A binder for this bacterial peptidyl-prolyl cis-trans isomerase faces a mixed chemical problem. The site combines aromatic and aliphatic side chains with scattered charges and glycine-rich loops, where the main features to recognize are backbone atoms. An antibody Fv must cover the greasy surface without stranding the polar groups around it.

Target sequence: MPAITTDSGLKYEDLTEGAGDEATKGANVVVHYTGWLTDGQKFDSSKDRNEPFSFPLGAGHVIRGWDEGVQGMKVGGVRKLTIPPELGYGVRGAGGVIPPNATLVFEVELLGI

Starting heavy and light variable domains: VH: QVQLVQSGAEVKKPGSSVKVSCKASGGSIRRYYISWVRQAPGQGLEWMGWIIPGLGKTNYAQKFQGRVIITADESSNTAYMELNSLKSEDTAVYYCAKMPKPFFPLKEDLYEYDEVIWGQGTMVTVSS VL: DIVLTQTPLSLPVSLGDQASISCRSSQSLDDDDGYADLHWYLQKPGQSPKLLIYKVSNRASGVPDRFSGSGSGTDFTLKISRVEAEDLGVYFCSQNDYSGIITFGAGTKLELK

Computed backbone of the complex, before any changes:
Amino acid sequence: MPAITTDSGLKYEDLTEGAGDEATKGANVVVHYTGWLTDGQKFDSSKDRNEPFSFPLGAGHVIRGWDEGVQGMKVGGVRKLTIPPELGYGVRGAGGVIPPNATLVFEVELLGI
Amino acid sequence: QVQLVQSGAEVKKPGSSVKVSCKASGGSIRRYYISWVRQAPGQGLEWMGWIIPGLGKTNYAQKFQGRVIITADESSNTAYMELNSLKSEDTAVYYCAKMPKPFFPLKEDLYEYDEVIWGQGTMVTVSS
Amino acid sequence: DIVLTQTPLSLPVSLGDQASISCRSSQSLDDDDGYADLHWYLQKPGQSPKLLIYKVSNRASGVPDRFSGSGSGTDFTLKISRVEAEDLGVYFCSQNDYSGIITFGAGTKLELK
Repeated sequence: MPAITTDSGLKYEDLTEGAGDEATKGANVVVHYTGWLTDGQKFDSSKDRNEPFSFPLGAGHVIRGWDEGVQGMKVGGVRKLTIPPELGYGVRGAGGVIPPNATLVFEVELLGI
Repeated sequence: QVQLVQSGAEVKKPGSSVKVSCKASGGSIRRYYISWVRQAPGQGLEWMGWIIPGLGKTNYAQKFQGRVIITADESSNTAYMELNSLKSEDTAVYYCAKMPKPFFPLKEDLYEYDEVIWGQGTMVTVSS
Repeated sequence: DIVLTQTPLSLPVSLGDQASISCRSSQSLDDDDGYADLHWYLQKPGQSPKLLIYKVSNRASGVPDRFSGSGSGTDFTLKISRVEAEDLGVYFCSQNDYSGIITFGAGTKLELK
């Protein structure tokens, strides 16, 4: 499927369209993910821990690019998110791992709701 | 839960090196910051650096840059701190501490800190 | 590096007193949401430090409600509403900056008069 850029500047591309329930604001979603910097350096993956990640969608628990980008996914789907810094960790970065002004690339697999 | 057990006390001569181990049990160190912090007798806490073993990423305090080497061996679930070119002012208790690494879609205000665990400390005495 | 200045360095008390410990940072610790990565540790004699308060005001597991933290920007406070004998020791504030650098205050010794 072609990549879509939203009004916020978020870019997303469905790599696999799910057939299950749709993730909407207020749902408690369960995912696997991997995150990279634009140079291909991996900074995190739930798959490396063999531990799915769960969070309340749209509640500000995750960066804004995730709260926007995971909405509309269906269970079983895989979505690639390209998140500009203003929807990620901004000019400060995070934890000594995410540099300042980083664009982030995630692949997110929706496992359940 | 996770426990950190450090190697025993050491007495060293000036100019030598020391390597302190920090073995984790009850969980993998892979996803954590393992920090090294020292405390000279009667003094406060001084951060030396950390490692995230799963990423192989390290960060060192500028004071110790060039003298400290922090490593990890995931197969033994053990972190190490090596301090070179020892001086008498390096006499201190050396602690390892497990800090949670944020999940990098989490906002920073949601870091979980309930599992912050310190090792028992390792006394290193530098004397001639 | 961010310098944390604790006051007082020594705080003599009687059991049952209220105690207040200040931590001032050399620059603002606030994140985009107004929260700060400022923590408090208690080190009892002969023991390793233990986390007491994280992110300004959140009590770590098992910490009694007589401990409270507050503050923002550059000024932070730890309060003990009624000091008990098990509260004696040295209190350290700590901060983690976005580049991954950690610093500590010099410590405040809470001791009997």

Numbering is sequential along each chain. All structures are predicted, and the binding outcomes are computed from them rather than measured.

In the starting model, the heavy CDR-H3 loop lays F103, F104, P105 and L106 against the target's aromatic residues, while light CDR-L3 meets the loop around target G96. Each round edits the incumbent, the best design so far, and is judged against it.

Round 1 makes heavy G54→I + light D30→V, and the modelled interaction gets stronger. In CDR-H2, glycine has no steady contact, whereas isoleucine packs against target D48. Light position 30, in CDR-L1, only grazes target R92 either way. Nearby, heavy W50 gains packing on target G96 as heavy K57 loses its hydrogen bond there. Added nonpolar surface is a plausible benefit, though the edits cannot be separated. Both are carried forward.

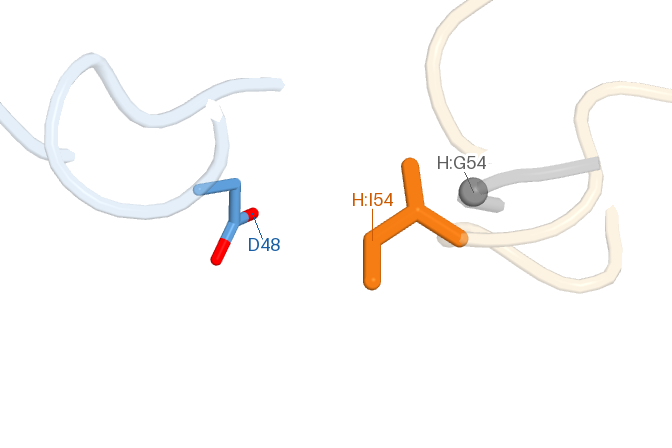
Heavy G54→I beside target D48, with the old side chain gray, the new one orange and the target's residues blue. Here and below, any dashes link polar atoms that lie close in one sampled model; only those that persist from model to model count as bonds in the text.

Heavy L110→Y, in round 2, is predicted to strengthen binding. Both residues rest on target H61 from CDR-H3, but a flat aromatic ring may suit the imidazole better than a branched chain does. Heavy L106 now reaches H61 too, and heavy R31 gains a salt bridge with target E51. This design becomes the incumbent.

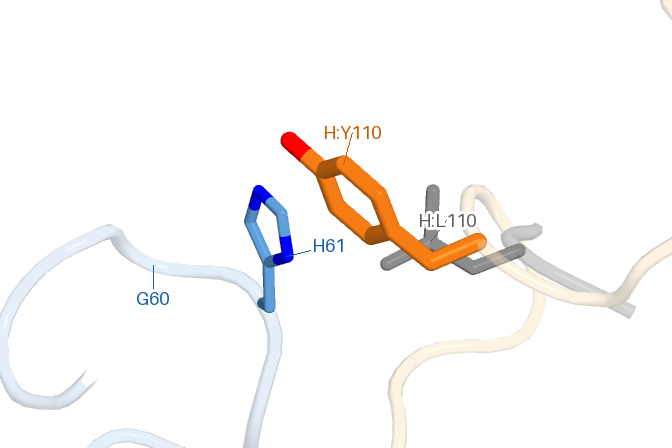
Heavy L110→Y with target G60 and H61.

Round 3 tries light Y98→M + light S99→T, and the predicted effect is strongly negative. Methionine still packs on target R92, but the backbone hydrogen bonds from position 98 to target G95 and G96 disappear. Either losing the ring or adding a branch next door could unsettle CDR-L3. The incumbent stays.

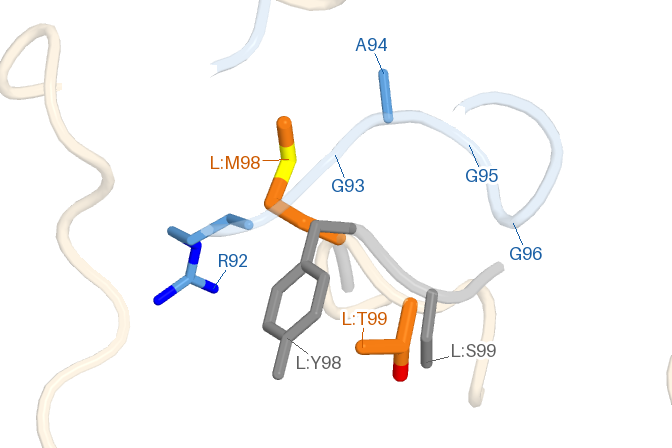
Light Y98→M + light S99→T along the target loop from R92 to G96.

With light S99→A + light G100→A, round 4 ranks about level with the incumbent, which is retained. A99 skims target G95 and G96 as serine does, and A100 now packs on G95. The serine hydroxyl seems dispensable, and the small side chains fit without a net gain.

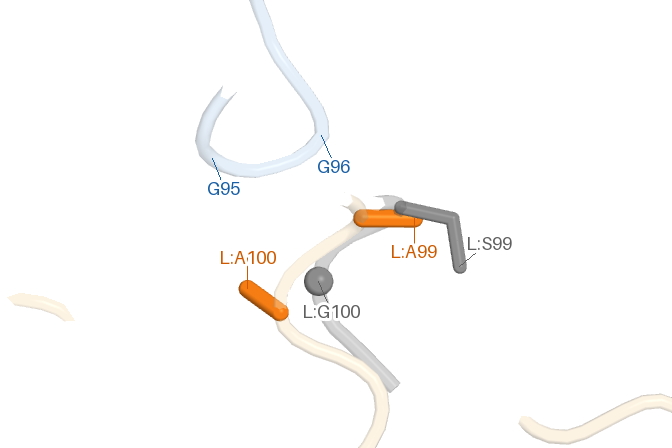
Light S99→A + light G100→A near target G95 and G96.

The round 5 design, heavy L55→F + heavy Y110→P, is expected to be a much weaker binder and is dropped. In CDR-H2, phenylalanine keeps leucine's contact with target F43 and adds K42, but P110 leaves target H61. Losing that cover and constraining the backbone could explain the fall, although F55 may contribute.

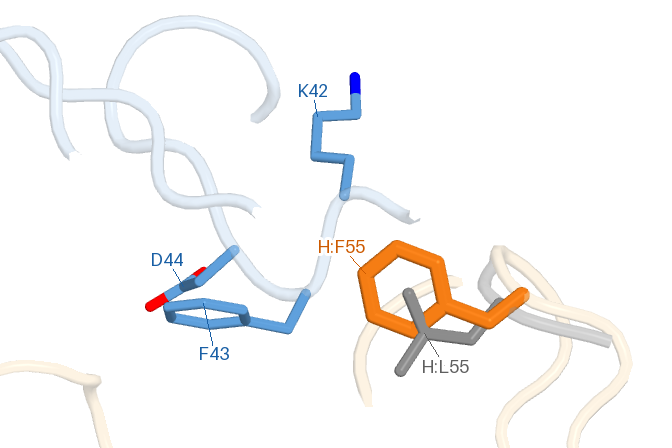
Heavy L55→F near target K42, F43 and D44, with the old binder laid onto the new pose.

In round 6, heavy P105→Y + light G100→A ranks far lower and is set aside. Tyrosine retains proline's packing on target Y33, F53 and W66 and its backbone bond to I63. However, heavy F103 loses target F53, and heavy F104 stops packing on target D44. Since A100 is tolerated in round 4, suspicion falls on the large ring displacing its neighbours.

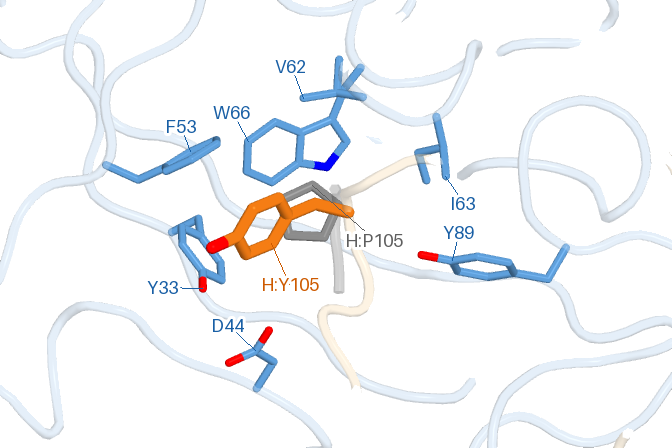
Heavy P105→Y among target Y33, F53, I63, W66 and Y89.

Round 7 introduces heavy I54→D + heavy K57→Y, and the modelled interaction gets much weaker. Y57 keeps lysine's contact with target V97 and adds hydrogen bonds to target Q41 and the K42 backbone. D54 gives up isoleucine's packing on target D48 and R49, and may be repelled by D48. The new bonds do not rescue the pair, and neither edit is kept.

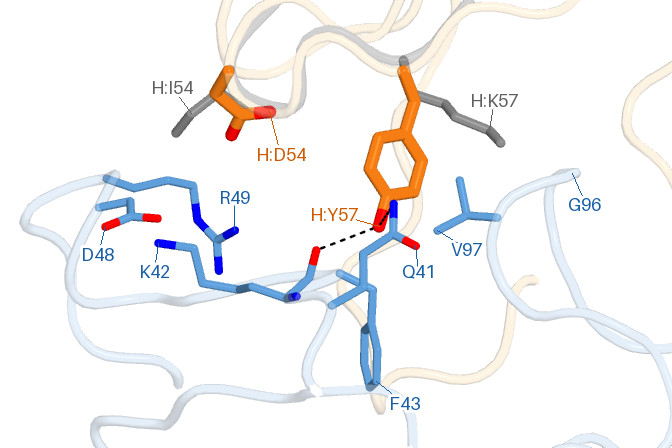
Heavy I54→D + heavy K57→Y near target Q41, K42, D48, R49 and V97.

Heavy P102→K, alone in round 8, is predicted to weaken binding and is discarded. The proline only brushes target D44 and R49, and lysine forms no salt bridge with D44. Heavy L106 also loses target H61. So little direct contact changes that the proline's value probably lies in shaping CDR-H3.

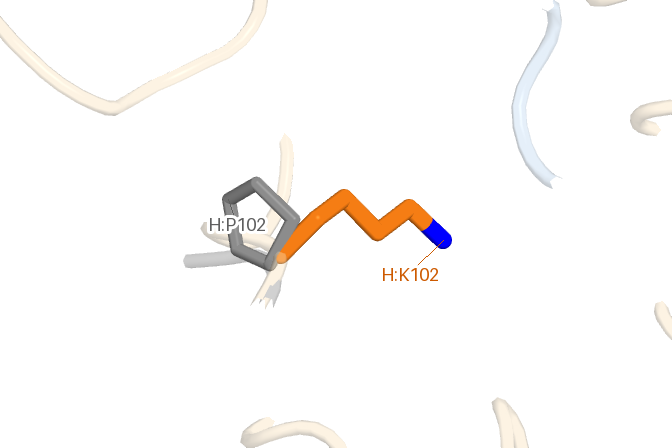
Heavy P102→K, with no target residue close enough to be drawn.

For heavy P105→L + light D32→N in round 9, the predicted effect is sharply negative. Leucine keeps proline's contacts and adds target V62, while N32, in CDR-L1, trades a glancing approach to target R92 for a hydrogen bond to the Y89 backbone. Meanwhile, heavy-chain packing on target A94, G95 and G96 is lost. As in round 6, proline's compact, rigid ring may be missed, but removing a charge near R92 could also matter. The incumbent stands.

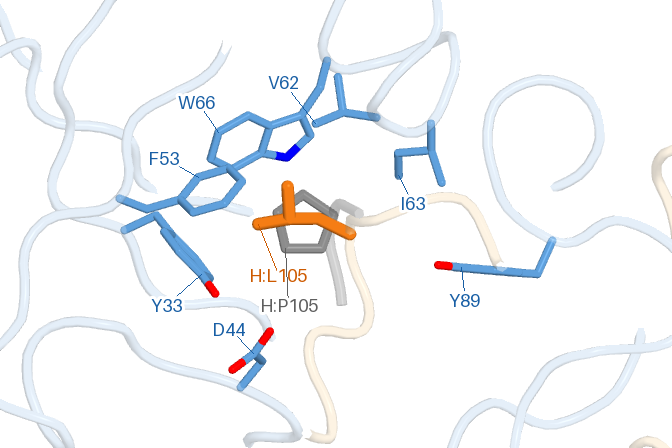
Heavy P105→L among target Y33, F53, V62, I63 and W66.

Round 10, heavy F104→L + light G100→L, ranks far lower and goes no further. L104 still reaches target F43, D44 and I98 but loses A94 and V97, suggesting that it cannot span the same surface as phenylalanine. L100 presses on target G96, while heavy W50 loses its contact there, so crowding may add to the cost.

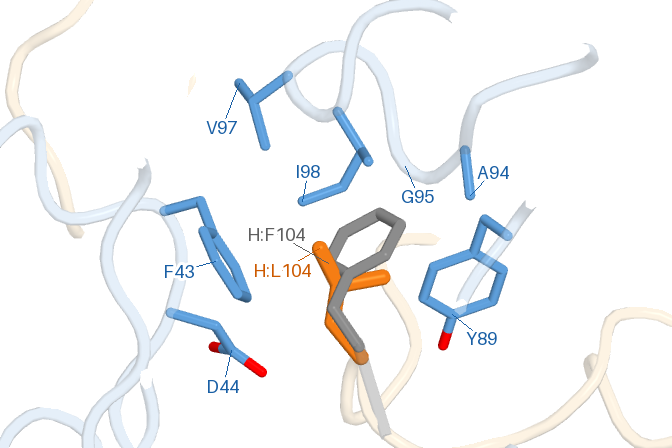
Heavy F104→L with target F43, D44, A94, V97 and I98.

Round 11 combines heavy E108→P + light Y98→H, giving what is expected to be a stronger binder. Histidine preserves tyrosine's packing on target R92 and its backbone bonds to G95 and G96. Proline gives up glutamate's hydrogen bond to the G95 backbone and hardly touches the target. Elsewhere, heavy K101 gains a salt bridge with target D44 and a bond to the F43 backbone. A stiffer CDR-H3 may help, though either edit could be responsible. Both enter the incumbent.

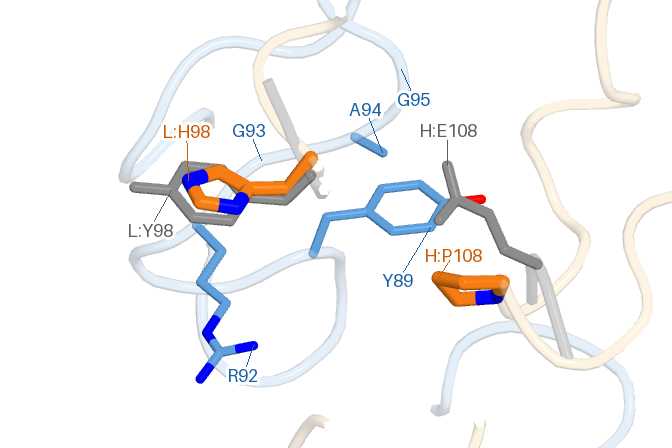
Heavy E108→P + light Y98→H near target Y89, R92 and G95.

Light S99→Y follows in round 12, and the modelled interaction gets far weaker. Where serine makes only slight contact, tyrosine packs on target R92 and P100, but light H98 loses its backbone bonds to target G95 and G96. The bulk appears to pry the loops apart, and serine stays.

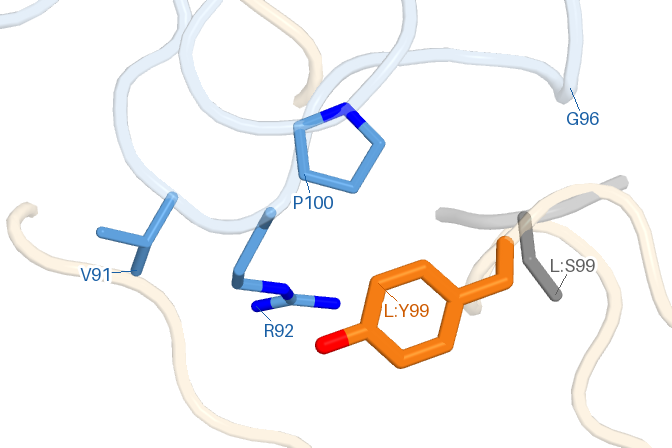
Light S99→Y near target V91, R92, G96 and P100.

In round 13, light S99→I also ranks far lower and is not adopted. Isoleucine merely grazes target R92 and G96, and heavy K101 loses its bond to target F43. These changes hardly explain so large a fall. Taken with the threonine, alanine and tyrosine variants, the result suggests that position 99 needs a small, unbranched residue.

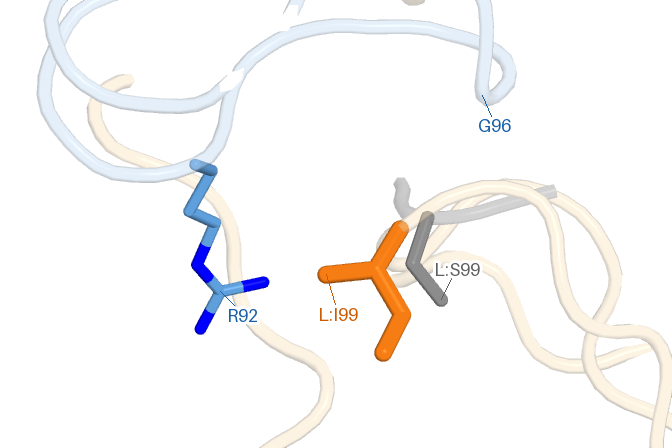
Light S99→I beside target R92 and G96.

Heavy Y33→L + heavy F104→I, in round 14, is predicted to weaken binding greatly. In CDR-H1, leucine cannot supply tyrosine's hydrogen bond to the target G95 backbone. I104 reaches target F106 but lets go of D44, A94 and V97, and heavy K101 loses its salt bridge. The pattern echoes round 10, though both edits remove contacts, and the incumbent holds.

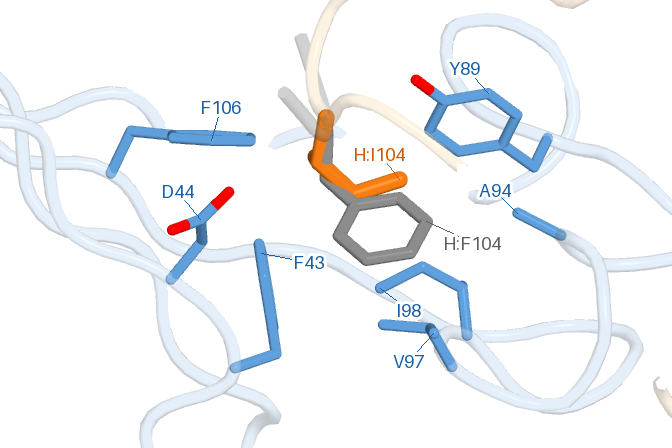
Heavy F104→I among target F43, D44, Y89, A94, V97 and F106.

Round 15 brings heavy Y111→V + light G100→S, with a negative predicted effect. V111 loses tyrosine's faint contact with target Y89 and A94, and S100 packs on G95. Heavy K101 parts from target F43 and D44, perhaps because CDR-H3 shifts, but the cause cannot be assigned to either edit. Neither is retained.

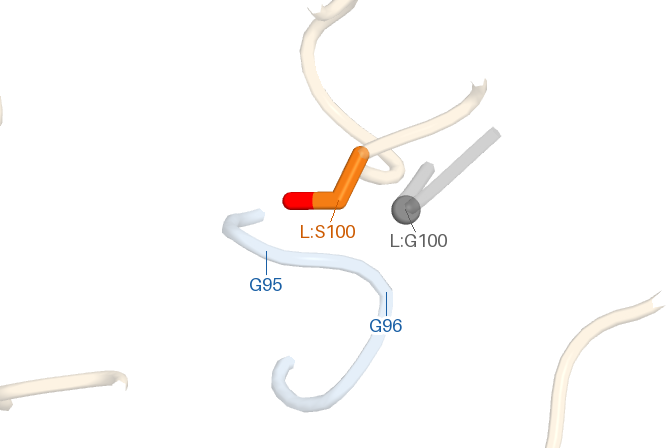
Light G100→S against target G95 and G96.

Heavy R31→G, in round 16, leaves predicted binding essentially unchanged. Arginine's packing on target R49 fades, the heavy P102 backbone bonds to R49 instead, and heavy K101 switches its salt bridge from target D44 to E51. This edge of the interface seems able to rearrange at little cost. The incumbent remains.

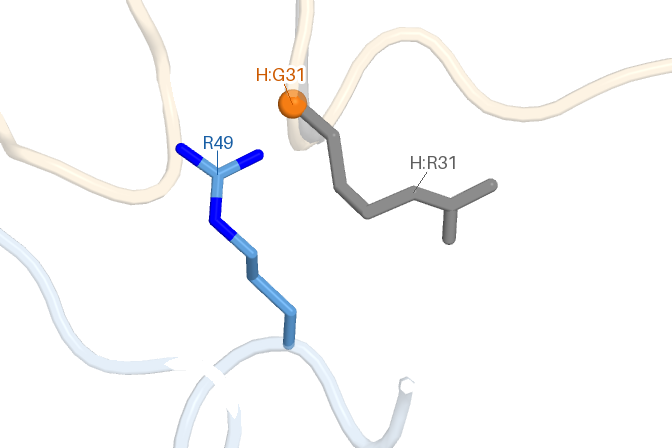
Heavy R31→G beside target R49, with the old binder laid onto the new pose.

The best design overall comes from round 11 and carries heavy G54→I + L110→Y + E108→P with light D30→V + Y98→H. It ranks far higher than the start, and its modelled interface is confident.

Final sequences: VH: QVQLVQSGAEVKKPGSSVKVSCKASGGSIRRYYISWVRQAPGQGLEWMGWIIPILGKTNYAQKFQGRVIITADESSNTAYMELNSLKSEDTAVYYCAKMPKPFFPLKPDYYEYDEVIWGQGTMVTVSS VL: DIVLTQTPLSLPVSLGDQASISCRSSQSLVDDDGYADLHWYLQKPGQSPKLLIYKVSNRASGVPDRFSGSGSGTDFTLKISRVEAEDLGVYFCSQNDHSGIITFGAGTKLELK

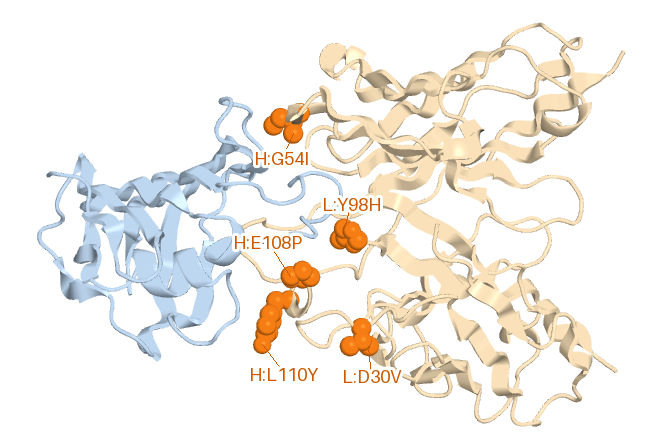
The final complex, with the target pale blue, the binder pale orange and side chains that differ from the start as orange spheres.

For this target, the predictions favor a firmly shaped CDR-H3 with prolines at heavy 102, 105 and perhaps 108. Heavy F104 supplies a broad ring across target F43, Y89, A94 and V97, while P105 nests against target Y33, F53 and W66. Around this core, they favor an aromatic at heavy 110 for target H61, a nonpolar residue at heavy 54 beside target D48, and a ring at light 98 whose backbone pairs with target G95 and G96. Heavy K101 and Y33 provide polar anchors to target D44 and G95, whereas heavy 31 appears forgiving.

The clearest thing to avoid is a bulky or branched residue at light 99. Aliphatic replacements at heavy 104, larger residues at heavy 105 and an acid at heavy 54 also rank lower, though only paired edits test them. Throughout, extra contacts bring little predicted benefit when they disturb the fit of the loops.